The starting design is a 123-residue nanobody set against proteasome assembly chaperone 3 from Cryptococcaceae, and it has no well-defined seat on that target. Structures and contacts here are computed rather than measured, and each change in binding reflects how a structure prediction model rates the variant's interface.

The target sequence is: MSSLLEESHPAQSVSNISATSKPPAPPPSPIRTYTLRRDICAVPTDLLIQTFDDRVLVIVTQSGKVGCLTQATLPQFTPLPTPPPPSQDLQQIPPHLQILSILPPPPPQTTLTPLLGSPPQQALHELYVSQIATLVWWALQTSGEARKGVVVGLALKREKGEGRADEDGEEEGLVEKERERYAGILDLVSQWPGSGE

The starting nanobody is: QVQLVETGGGLVQAGGSLRLSCVASGGTSSIDAMGWFRQAPGKERDFVAGINVKDGTTYYQDSVKGRFTISRDNAKNTVYLQMNSLKPEDTAVYYCKADLLVDPGTGYYQAVWGRGTLVTVSS

Computed backbone of the complex, before any changes:
Amino acid sequence: MSSLLEESHPAQSVSNISATSKPPAPPPSPIRTYTLRRDICAVPTDLLIQTFDDRVLVIVTQSGKVGCLTQATLPQFTPLPTPPPPSQDLQQIPPHLQILSILPPPPPQTTLTPLLGSPPQQALHELYVSQIATLVWWALQTSGEARKGVVVGLALKREKGEGRADEDGEEEGLVEKERERYAGILDLVSQWPGSGE
Amino acid sequence: QVQLVETGGGLVQAGGSLRLSCVASGGTSSIDAMGWFRQAPGKERDFVAGINVKDGTTYYQDSVKGRFTISRDNAKNTVYLQMNSLKPEDTAVYYCKADLLVDPGTGYYQAVWGRGTLVTVSS
Repeated sequence: MSSLLEESHPAQSVSNISATSKPPAPPPSPIRTYTLRRDICAVPTDLLIQTFDDRVLVIVTQSGKVGCLTQATLPQFTPLPTPPPPSQDLQQIPPHLQILSILPPPPPQTTLTPLLGSPPQQALHELYVSQIATLVWWALQTSGEARKGVVVGLALKREKGEGRADEDGEEEGLVEKERERYAGILDLVSQWPGSGE
Repeated sequence: QVQLVETGGGLVQAGGSLRLSCVASGGTSSIDAMGWFRQAPGKERDFVAGINVKDGTTYYQDSVKGRFTISRDNAKNTVYLQMNSLKPEDTAVYYCKADLLVDPGTGYYQAVWGRGTLVTVSS
């Protein structure tokens, strides 16, 4: 469905037109919504970012329903680590993986708080959440907005053997596929320009 | 309404020093933290230094530690940035920021920015 792949459109009404009859037209101004869709490793992937007064919600779905929500928080003014300096080797990196060479590392002061459910792979989930939150915090800082807690929900496609306890001895193909998915999802999140407020 | 006014920018030779001031006015009792950001031409706005108003904790970007010092005069609602050993890469517009705690129950913060003051470091 294509509507989730476009920039969100404000659905605002300006005012009542009738003299005394008042159709409801309150703007949903405290919530801003951003959606983007991309195929990542041939899997349709949807991004939803909603901005509330005190939180940013990030939902990434490839398959199924989100069964886990985790919150990342960072104290105000704790410095965000800068991205690595550009490498002269960037041109040698395939374009779909280039994001990995410029990711700002998550701040070590990041606190992760489970809100709902349990992830199937705790360590991988925490890696996604902390890195997604760091990208969100950079976007907020760049746009001049106050830092907010980031709530992340993931519903990623799982295939047999993918991302599980991989003691099968053929890890190179599985690691590369997981790395490509990770890069693709983070590149998708990196497109978010902030809420604009 | 809280307003922030920066002063103290200018042109200085590499190795020199400048002191920036940021005066907060208006409903300043809501200010939870104050700090400095900078934006060089063609770059994103970058954190420099910050101070928590309540407990005085200071924070610095790694590239400025040991060279820059943030301080606050609570009686005057003023934050200072002492910049020593300036380098050409410190050239930027320096912005003062205040984080206002609007609702402690929800942790809702609102950012207020100054207009900025230009610092140019010549080699």

Residues are numbered sequentially along each chain, not by an antibody scheme. Substitutions are always in the nanobody, and each variant is built on the current lead, meaning the best design so far.

The first variant is Tyr59→Gly, in CDR2. With the nanobody unplaced, the tyrosine has no partner that can be assigned. The calculation disfavors the substitution, and the complex stays ill-defined. Glycine removes an aromatic surface and adds backbone freedom, either of which could cost something, but there are no reliable contacts to consult.

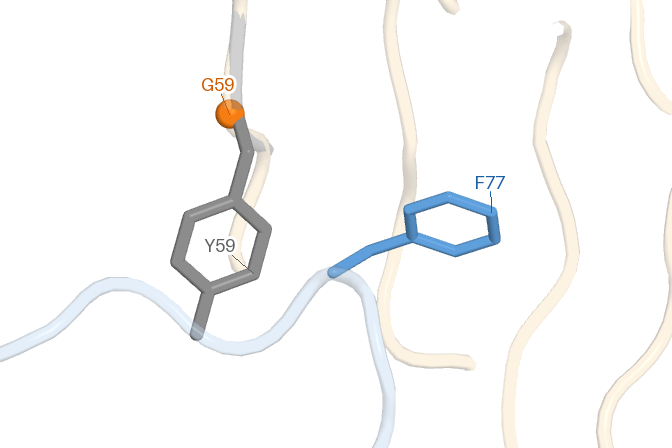
Tyr59→Gly is shown with target Phe77, with the old side chain in gray, the new one in orange and target residues in blue, as in all the close-ups. Throughout, dashed lines are the polar contacts of just the one model drawn; the text follows the consensus of the predictions, so the two can differ.

Met34→Phe alters a CDR1 residue that likewise has no known contact. It is predicted to be deleterious, and no binding mode emerges. This position usually points into the core of a nanobody, where a rigid ring might fit less easily than a pliable methionine.

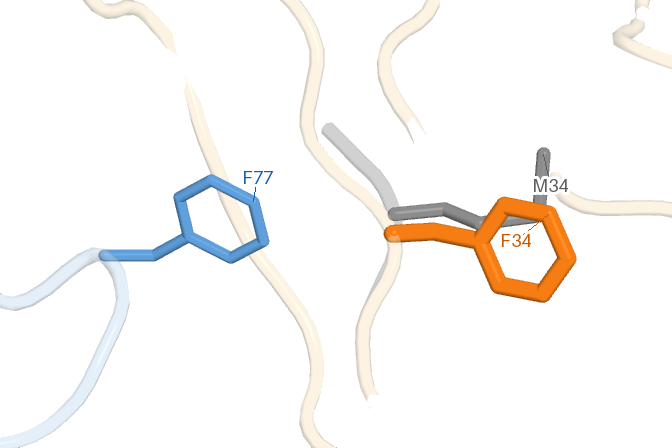
Met34→Phe is shown with target Phe77.

Asp99→Leu + Thr106→Arg moves to CDR3, taking away an acid and adding a base at sites with no established partners. The pair is disfavored by the calculation. The nanobody still fails to settle, and the loss cannot be assigned to either substitution.

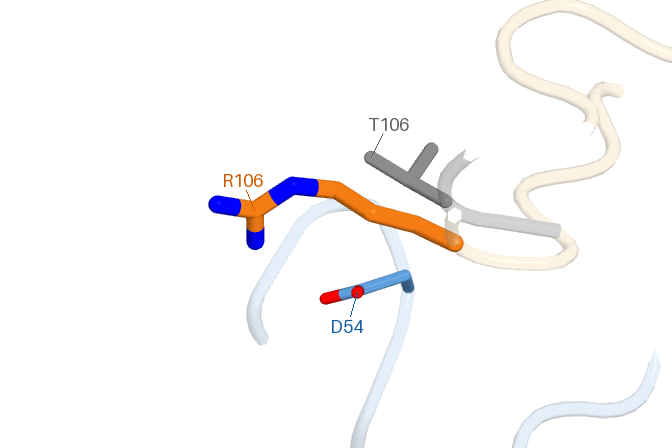
Thr106→Arg is shown with target Asp54.

Lys97→Asn replaces a long, positive side chain at the base of CDR3, as yet without a defined contact, with a short neutral amide. The prediction is that this is deleterious. Reach or charge may matter here, though a complex this uncertain cannot show it.

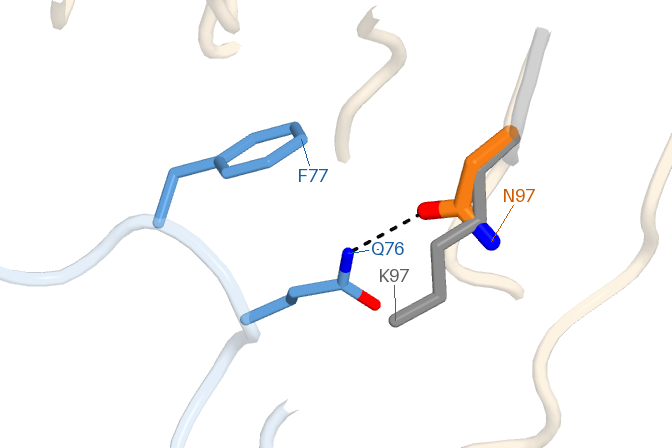
Lys97→Asn is shown with target Gln76 and Phe77.

Met34→Phe + Tyr59→Lys combines the CDR1 phenylalanine with a positive charge in CDR2, again replacing residues that have no dependable contacts. The calculation disfavors the combination, which remains unplaced. Phe34 was already unfavorable alone, so little can be concluded about the lysine.

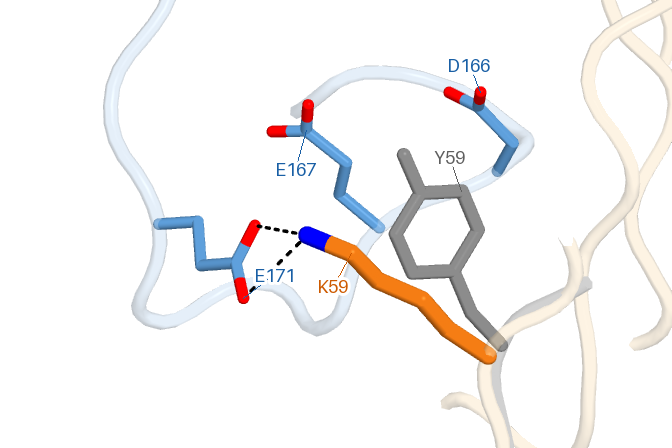
Tyr59→Lys is shown with target Asp166, Glu167 and Glu171.

Gly35→Leu + Tyr59→Thr adds bulk at the end of CDR1 and trims it in CDR2, where neither original residue has an identifiable partner. This variant is predicted to be deleterious and gains no clear orientation. Every variant lacking Tyr59 has fallen behind, although only the glycine tested that position by itself.

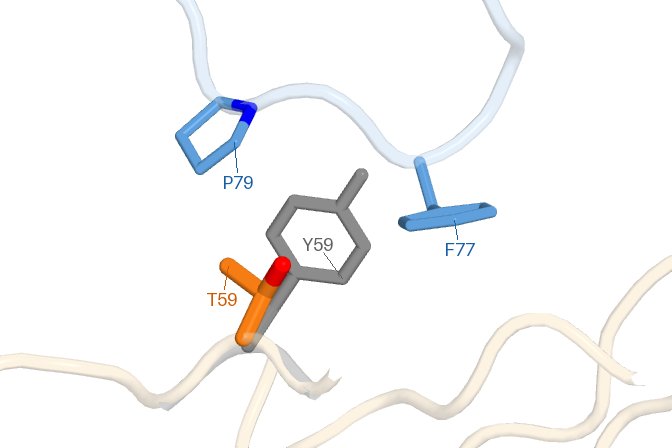
Tyr59→Thr is shown with target Phe77 and Pro79.

Tyr108→Arg + Tyr109→Lys turns adjacent CDR3 aromatics, whose contacts are unknown, into basic residues. The result is disfavored, and the docking is still uncertain. Lost ring surface and added positive charge are both possible causes, and nothing here separates them.

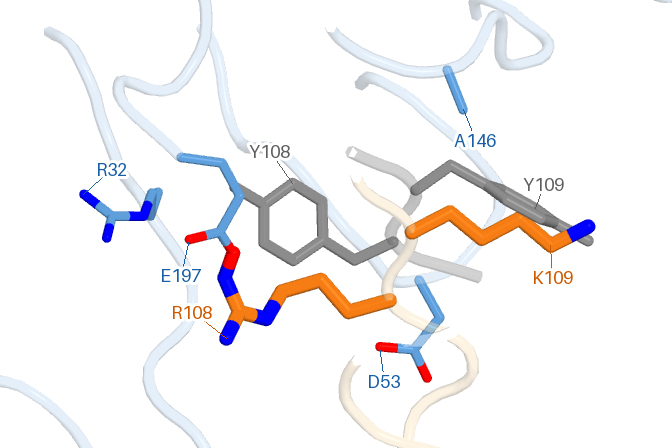
Tyr108→Arg + Tyr109→Lys is shown with target Arg32, Asp53, Ala146 and Glu197.

Gly107→Glu puts an acidic side chain on the neighboring CDR3 glycine, which has no assignable contact. The calculation strongly favors it, and the nanobody now takes up a defined position. Glu107 itself only grazes the target's Arg55, on a strand. Around it, the nanobody's Thr106 rests against target Asp54 and makes a backbone hydrogen bond to Arg55, Tyr109 lies on target Gln76, and Lys97 and Asp99 lie on target Phe77.

So light a touch hardly explains so large a gain. Attraction between the acid and the arginine may help orient the loop, and replacing glycine may also narrow the range of shapes CDR3 can adopt. This variant becomes the current lead.

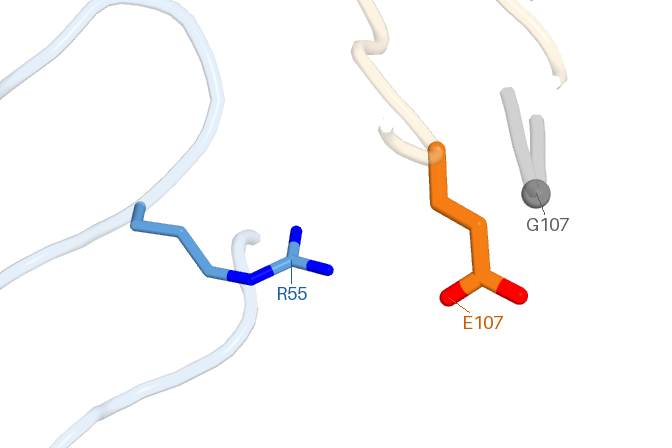
Gly107→Glu is shown with target Arg55.

Tyr109→Leu exchanges the ring lying against the target's Gln76 for a smaller, branched hydrocarbon. It is predicted to be strongly deleterious, and the defined binding mode disappears. In this background the arrangement seems to depend on the tyrosine, perhaps because its broad face supports CDR3 against the target loop. The current lead keeps Tyr109.

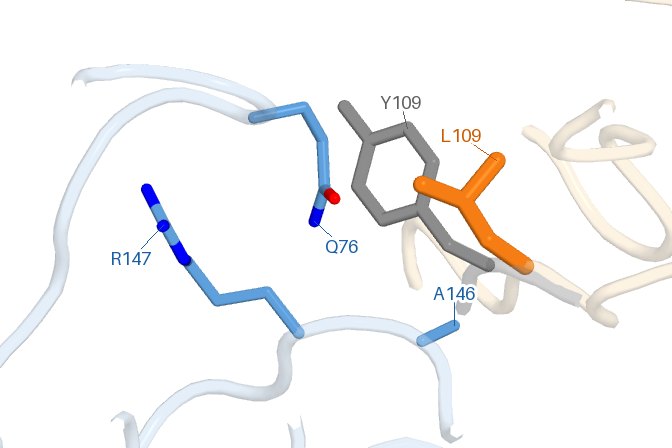
Tyr109→Leu is shown with target Gln76, Ala146 and Arg147.

Lys97→Arg + Leu101→Ile + Tyr109→Leu brings the same leucine in with other CDR3 substitutions. In the current lead, Lys97 sits against target Phe77, Leu101 has no persistent contact, and Tyr109 covers target Gln76. The calculation favors this combination, and all three substitutions are carried forward.

The nanobody shifts on the target. Arg97 donates a hydrogen bond to the backbone of target Glu145, Leu109 takes over the packing on Gln76, and Ile101 still has no lasting partner. The nanobody's Glu107 now forms a salt bridge with target Arg55, while Asp99 gives up its packing on Phe77 and Thr106 loses both its contact with Asp54 and its hydrogen bond to Arg55. Leu109 is therefore tolerated once the other substitutions accompany it. The arginine's new anchor is the most appealing explanation, but this variant cannot distinguish it from an effect of Ile101 on the loop.

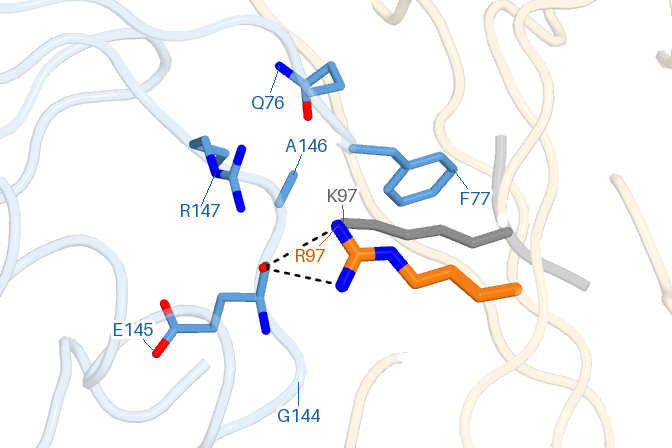
Lys97→Arg is shown with target Gln76, Phe77 and the stretch from Gly144 to Arg147.

Ile51→Leu moves the branch point of a CDR2 side chain that only brushes the target's Phe77. The substitution is predicted to be neutral. Leucine makes the same marginal contact, as one might expect of an isomer at a position that normally faces inward. The current lead is unchanged.

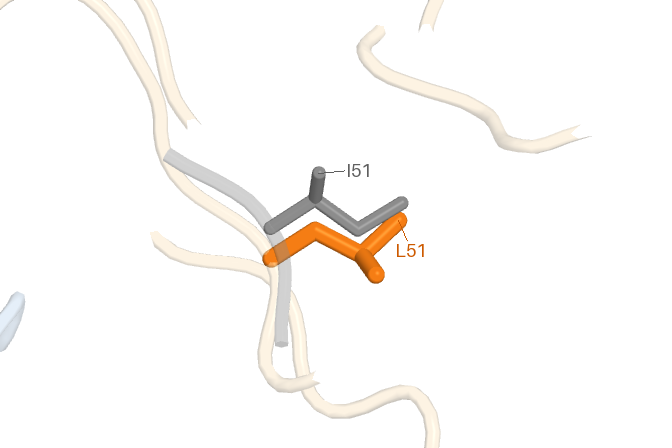
Ile51→Leu is shown with no target residue close enough to draw.

Ala111→Val enlarges a CDR3 residue that is just within reach of target Gly144, Glu145 and Ala146. The calculation neither favors nor disfavors it. Valine does pack against Glu145 and Ala146, but the nanobody moves, and its framework residue Phe47 comes off target Pro79. The local gain may simply be offset by that loss, and Ala111 stays.

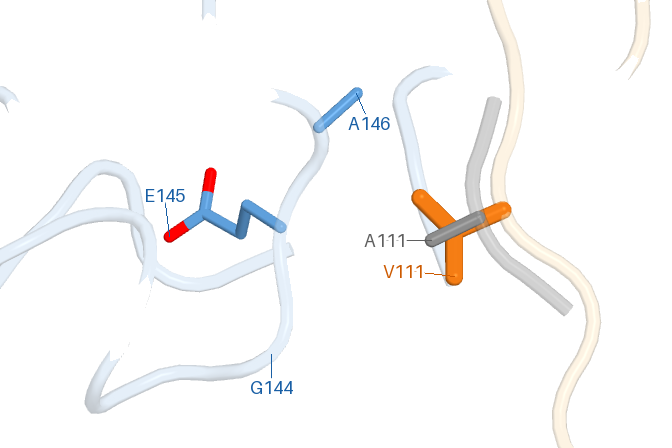
Ala111→Val is shown with target Gly144, Glu145 and Ala146.

Ile51→Leu + Gln110→Lys changes two peripheral residues, the isoleucine skimming target Phe77 and the CDR3 glutamine skimming target Ala146. Together they are predicted to be beneficial, and both pass into the current lead. Each new side chain keeps the same faint contact, and a hydrogen bond from framework Glu44 to target Thr142 is lost, so the contacts do not account for the improvement. Since Leu51 was neutral alone, Lys110 is the likelier contributor, possibly in concert with it. Longer-range attraction to acidic target residues is plausible, but the lysine forms no salt bridge.

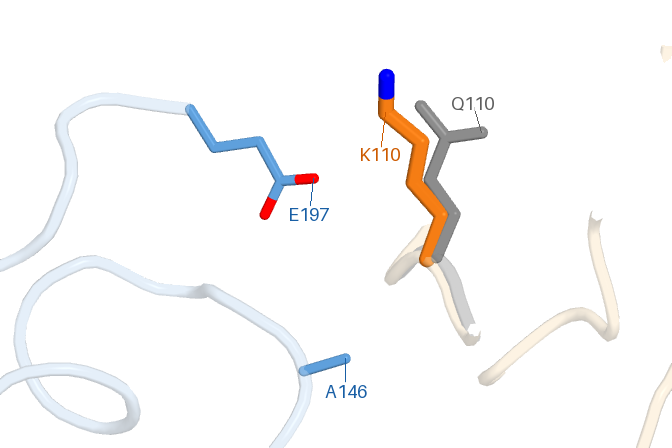
Gln110→Lys is shown with target Ala146 and Glu197.

Gly50→Glu + Asp99→Tyr + Tyr108→Asp spans CDR2 and CDR3. Beforehand, Gly50 lightly contacts target Phe77, Asp99 lies at the fringe of Gln76, Phe77 and Ala146, and Tyr108 is pressed against target Asp53. The calculation strongly disfavors the variant, which can no longer be placed reliably. Glu50 would bring charge and bulk toward a hydrophobic ring, Tyr99 might crowd the center of the interface, and Asp108 would trade a packing surface for an acid facing another acid. Any of these could be responsible, and none is retained.

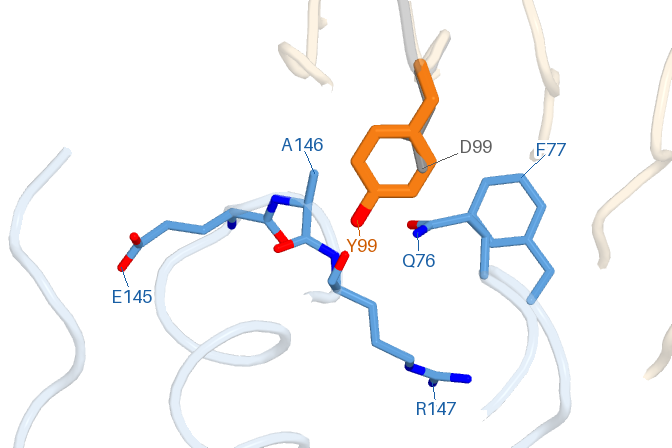
Asp99→Tyr is shown with target Gln76, Phe77, Glu145, Ala146 and Arg147.

Arg97→Ser shortens the side chain that hydrogen bonds to the backbone of target Glu145. The predicted effect is strongly deleterious, and the complex loses its definition. Serine can donate a hydrogen bond, but it is probably far too short to make this one, and it also lacks the positive charge.

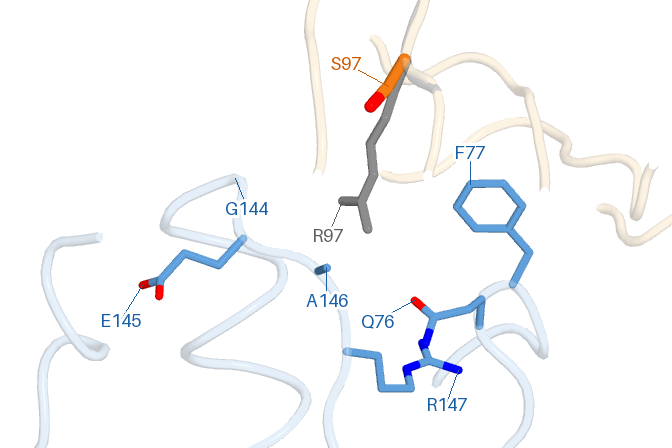
Arg97→Ser is shown with target Gln76, Phe77 and the stretch from Gly144 to Arg147.

Arg97→Lys restores the original residue at that same link to Glu145, keeping the charge and most of the length. This too is strongly disfavored, with no settled orientation. Charge alone is evidently insufficient, and the flat guanidinium group, with its extra reach and multiple donors, probably suits the target backbone better. Lysine was compatible with a defined complex while Tyr109 was present, but both variants pairing Lys97 with Leu109 lose it. The need for arginine may thus be tied to its neighbors. The current lead keeps Arg97.

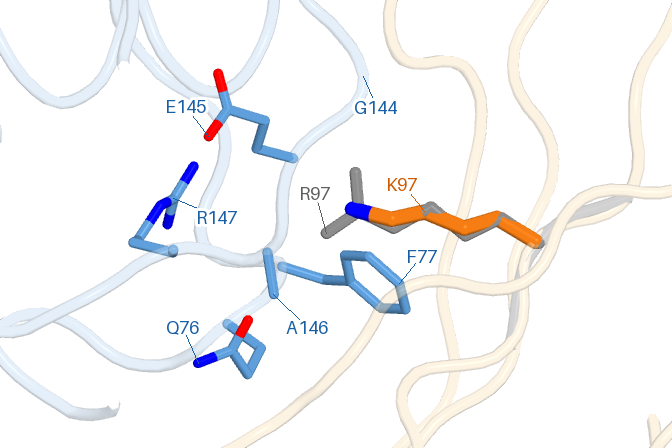
Arg97→Lys is shown with target Gln76, Phe77 and the stretch from Gly144 to Arg147.

Ala33→Val + Tyr108→Asn enlarges the CDR1 alanine nestled against target Phe77 and removes the ring that rests on target Asp53. The pair is predicted to be strongly deleterious and leaves the nanobody without a clear position. Valine may be too large beside Phe77, or asparagine too small to replace the tyrosine's packing. All the variants that replace Tyr108 are disfavored, but each carries other substitutions, so its importance remains an inference.

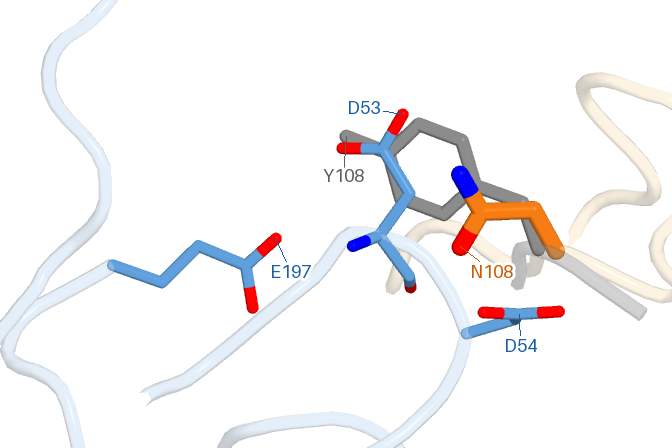
Tyr108→Asn is shown with target Asp53, Asp54 and Glu197.

The best design overall is the one reached with Ile51→Leu + Gln110→Lys. It differs from the start by Ile51→Leu + Lys97→Arg + Leu101→Ile + Gly107→Glu + Tyr109→Leu + Gln110→Lys. The calculation strongly favors it over the starting nanobody, although its predicted interface is only moderately confident.

Its sequence is: QVQLVETGGGLVQAGGSLRLSCVASGGTSSIDAMGWFRQAPGKERDFVAGLNVKDGTTYYQDSVKGRFTISRDNAKNTVYLQMNSLKPEDTAVYYCRADLIVDPGTEYLKAVWGRGTLVTVSS

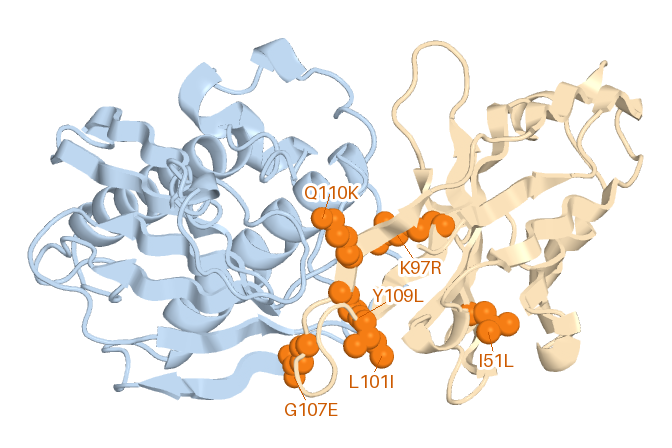
The final complex is shown with the target in pale blue, the nanobody in pale orange and the side chains that differ from the start as orange spheres.

On this target, the predictions favor a binder that gathers hydrophobic surface around the Phe77 loop and has polar anchors elsewhere on the site. The nanobody's Ala33, Phe37, Phe47 and Tyr59 all pack against target Phe77, with Phe37 also reaching Gln141, Phe47 reaching Pro79 and Tyr59 reaching Thr78. Framework aromatics therefore share this work with the CDRs. Target Gln76 takes a packing side chain at binder position 109, either tyrosine or, alongside Arg97, leucine.

At the target loop from Gly144 to Ala146, the favored arrangement uses backbone hydrogen bonds, from binder Arg97 to Glu145 and from binder Trp113 to Gly144. Ala111 is enough against target Ala146, and valine brings no predicted gain. Near target Arg55, the predictions favor glutamate at binder position 107, even with the like charge of target Asp54 close by, while the ring of binder Tyr108 covers target Asp53. Lysine at 110 appears helpful, for reasons the contacts leave open.

The clearest things to avoid in the final design are serine or lysine in place of Arg97. More tentatively, since the evidence comes from combined substitutions or unplaced complexes, the predictions argue against removing Tyr59 or Tyr108, putting an acid opposite target Asp53, or adding bulk or charge at the small binder residues beside Phe77.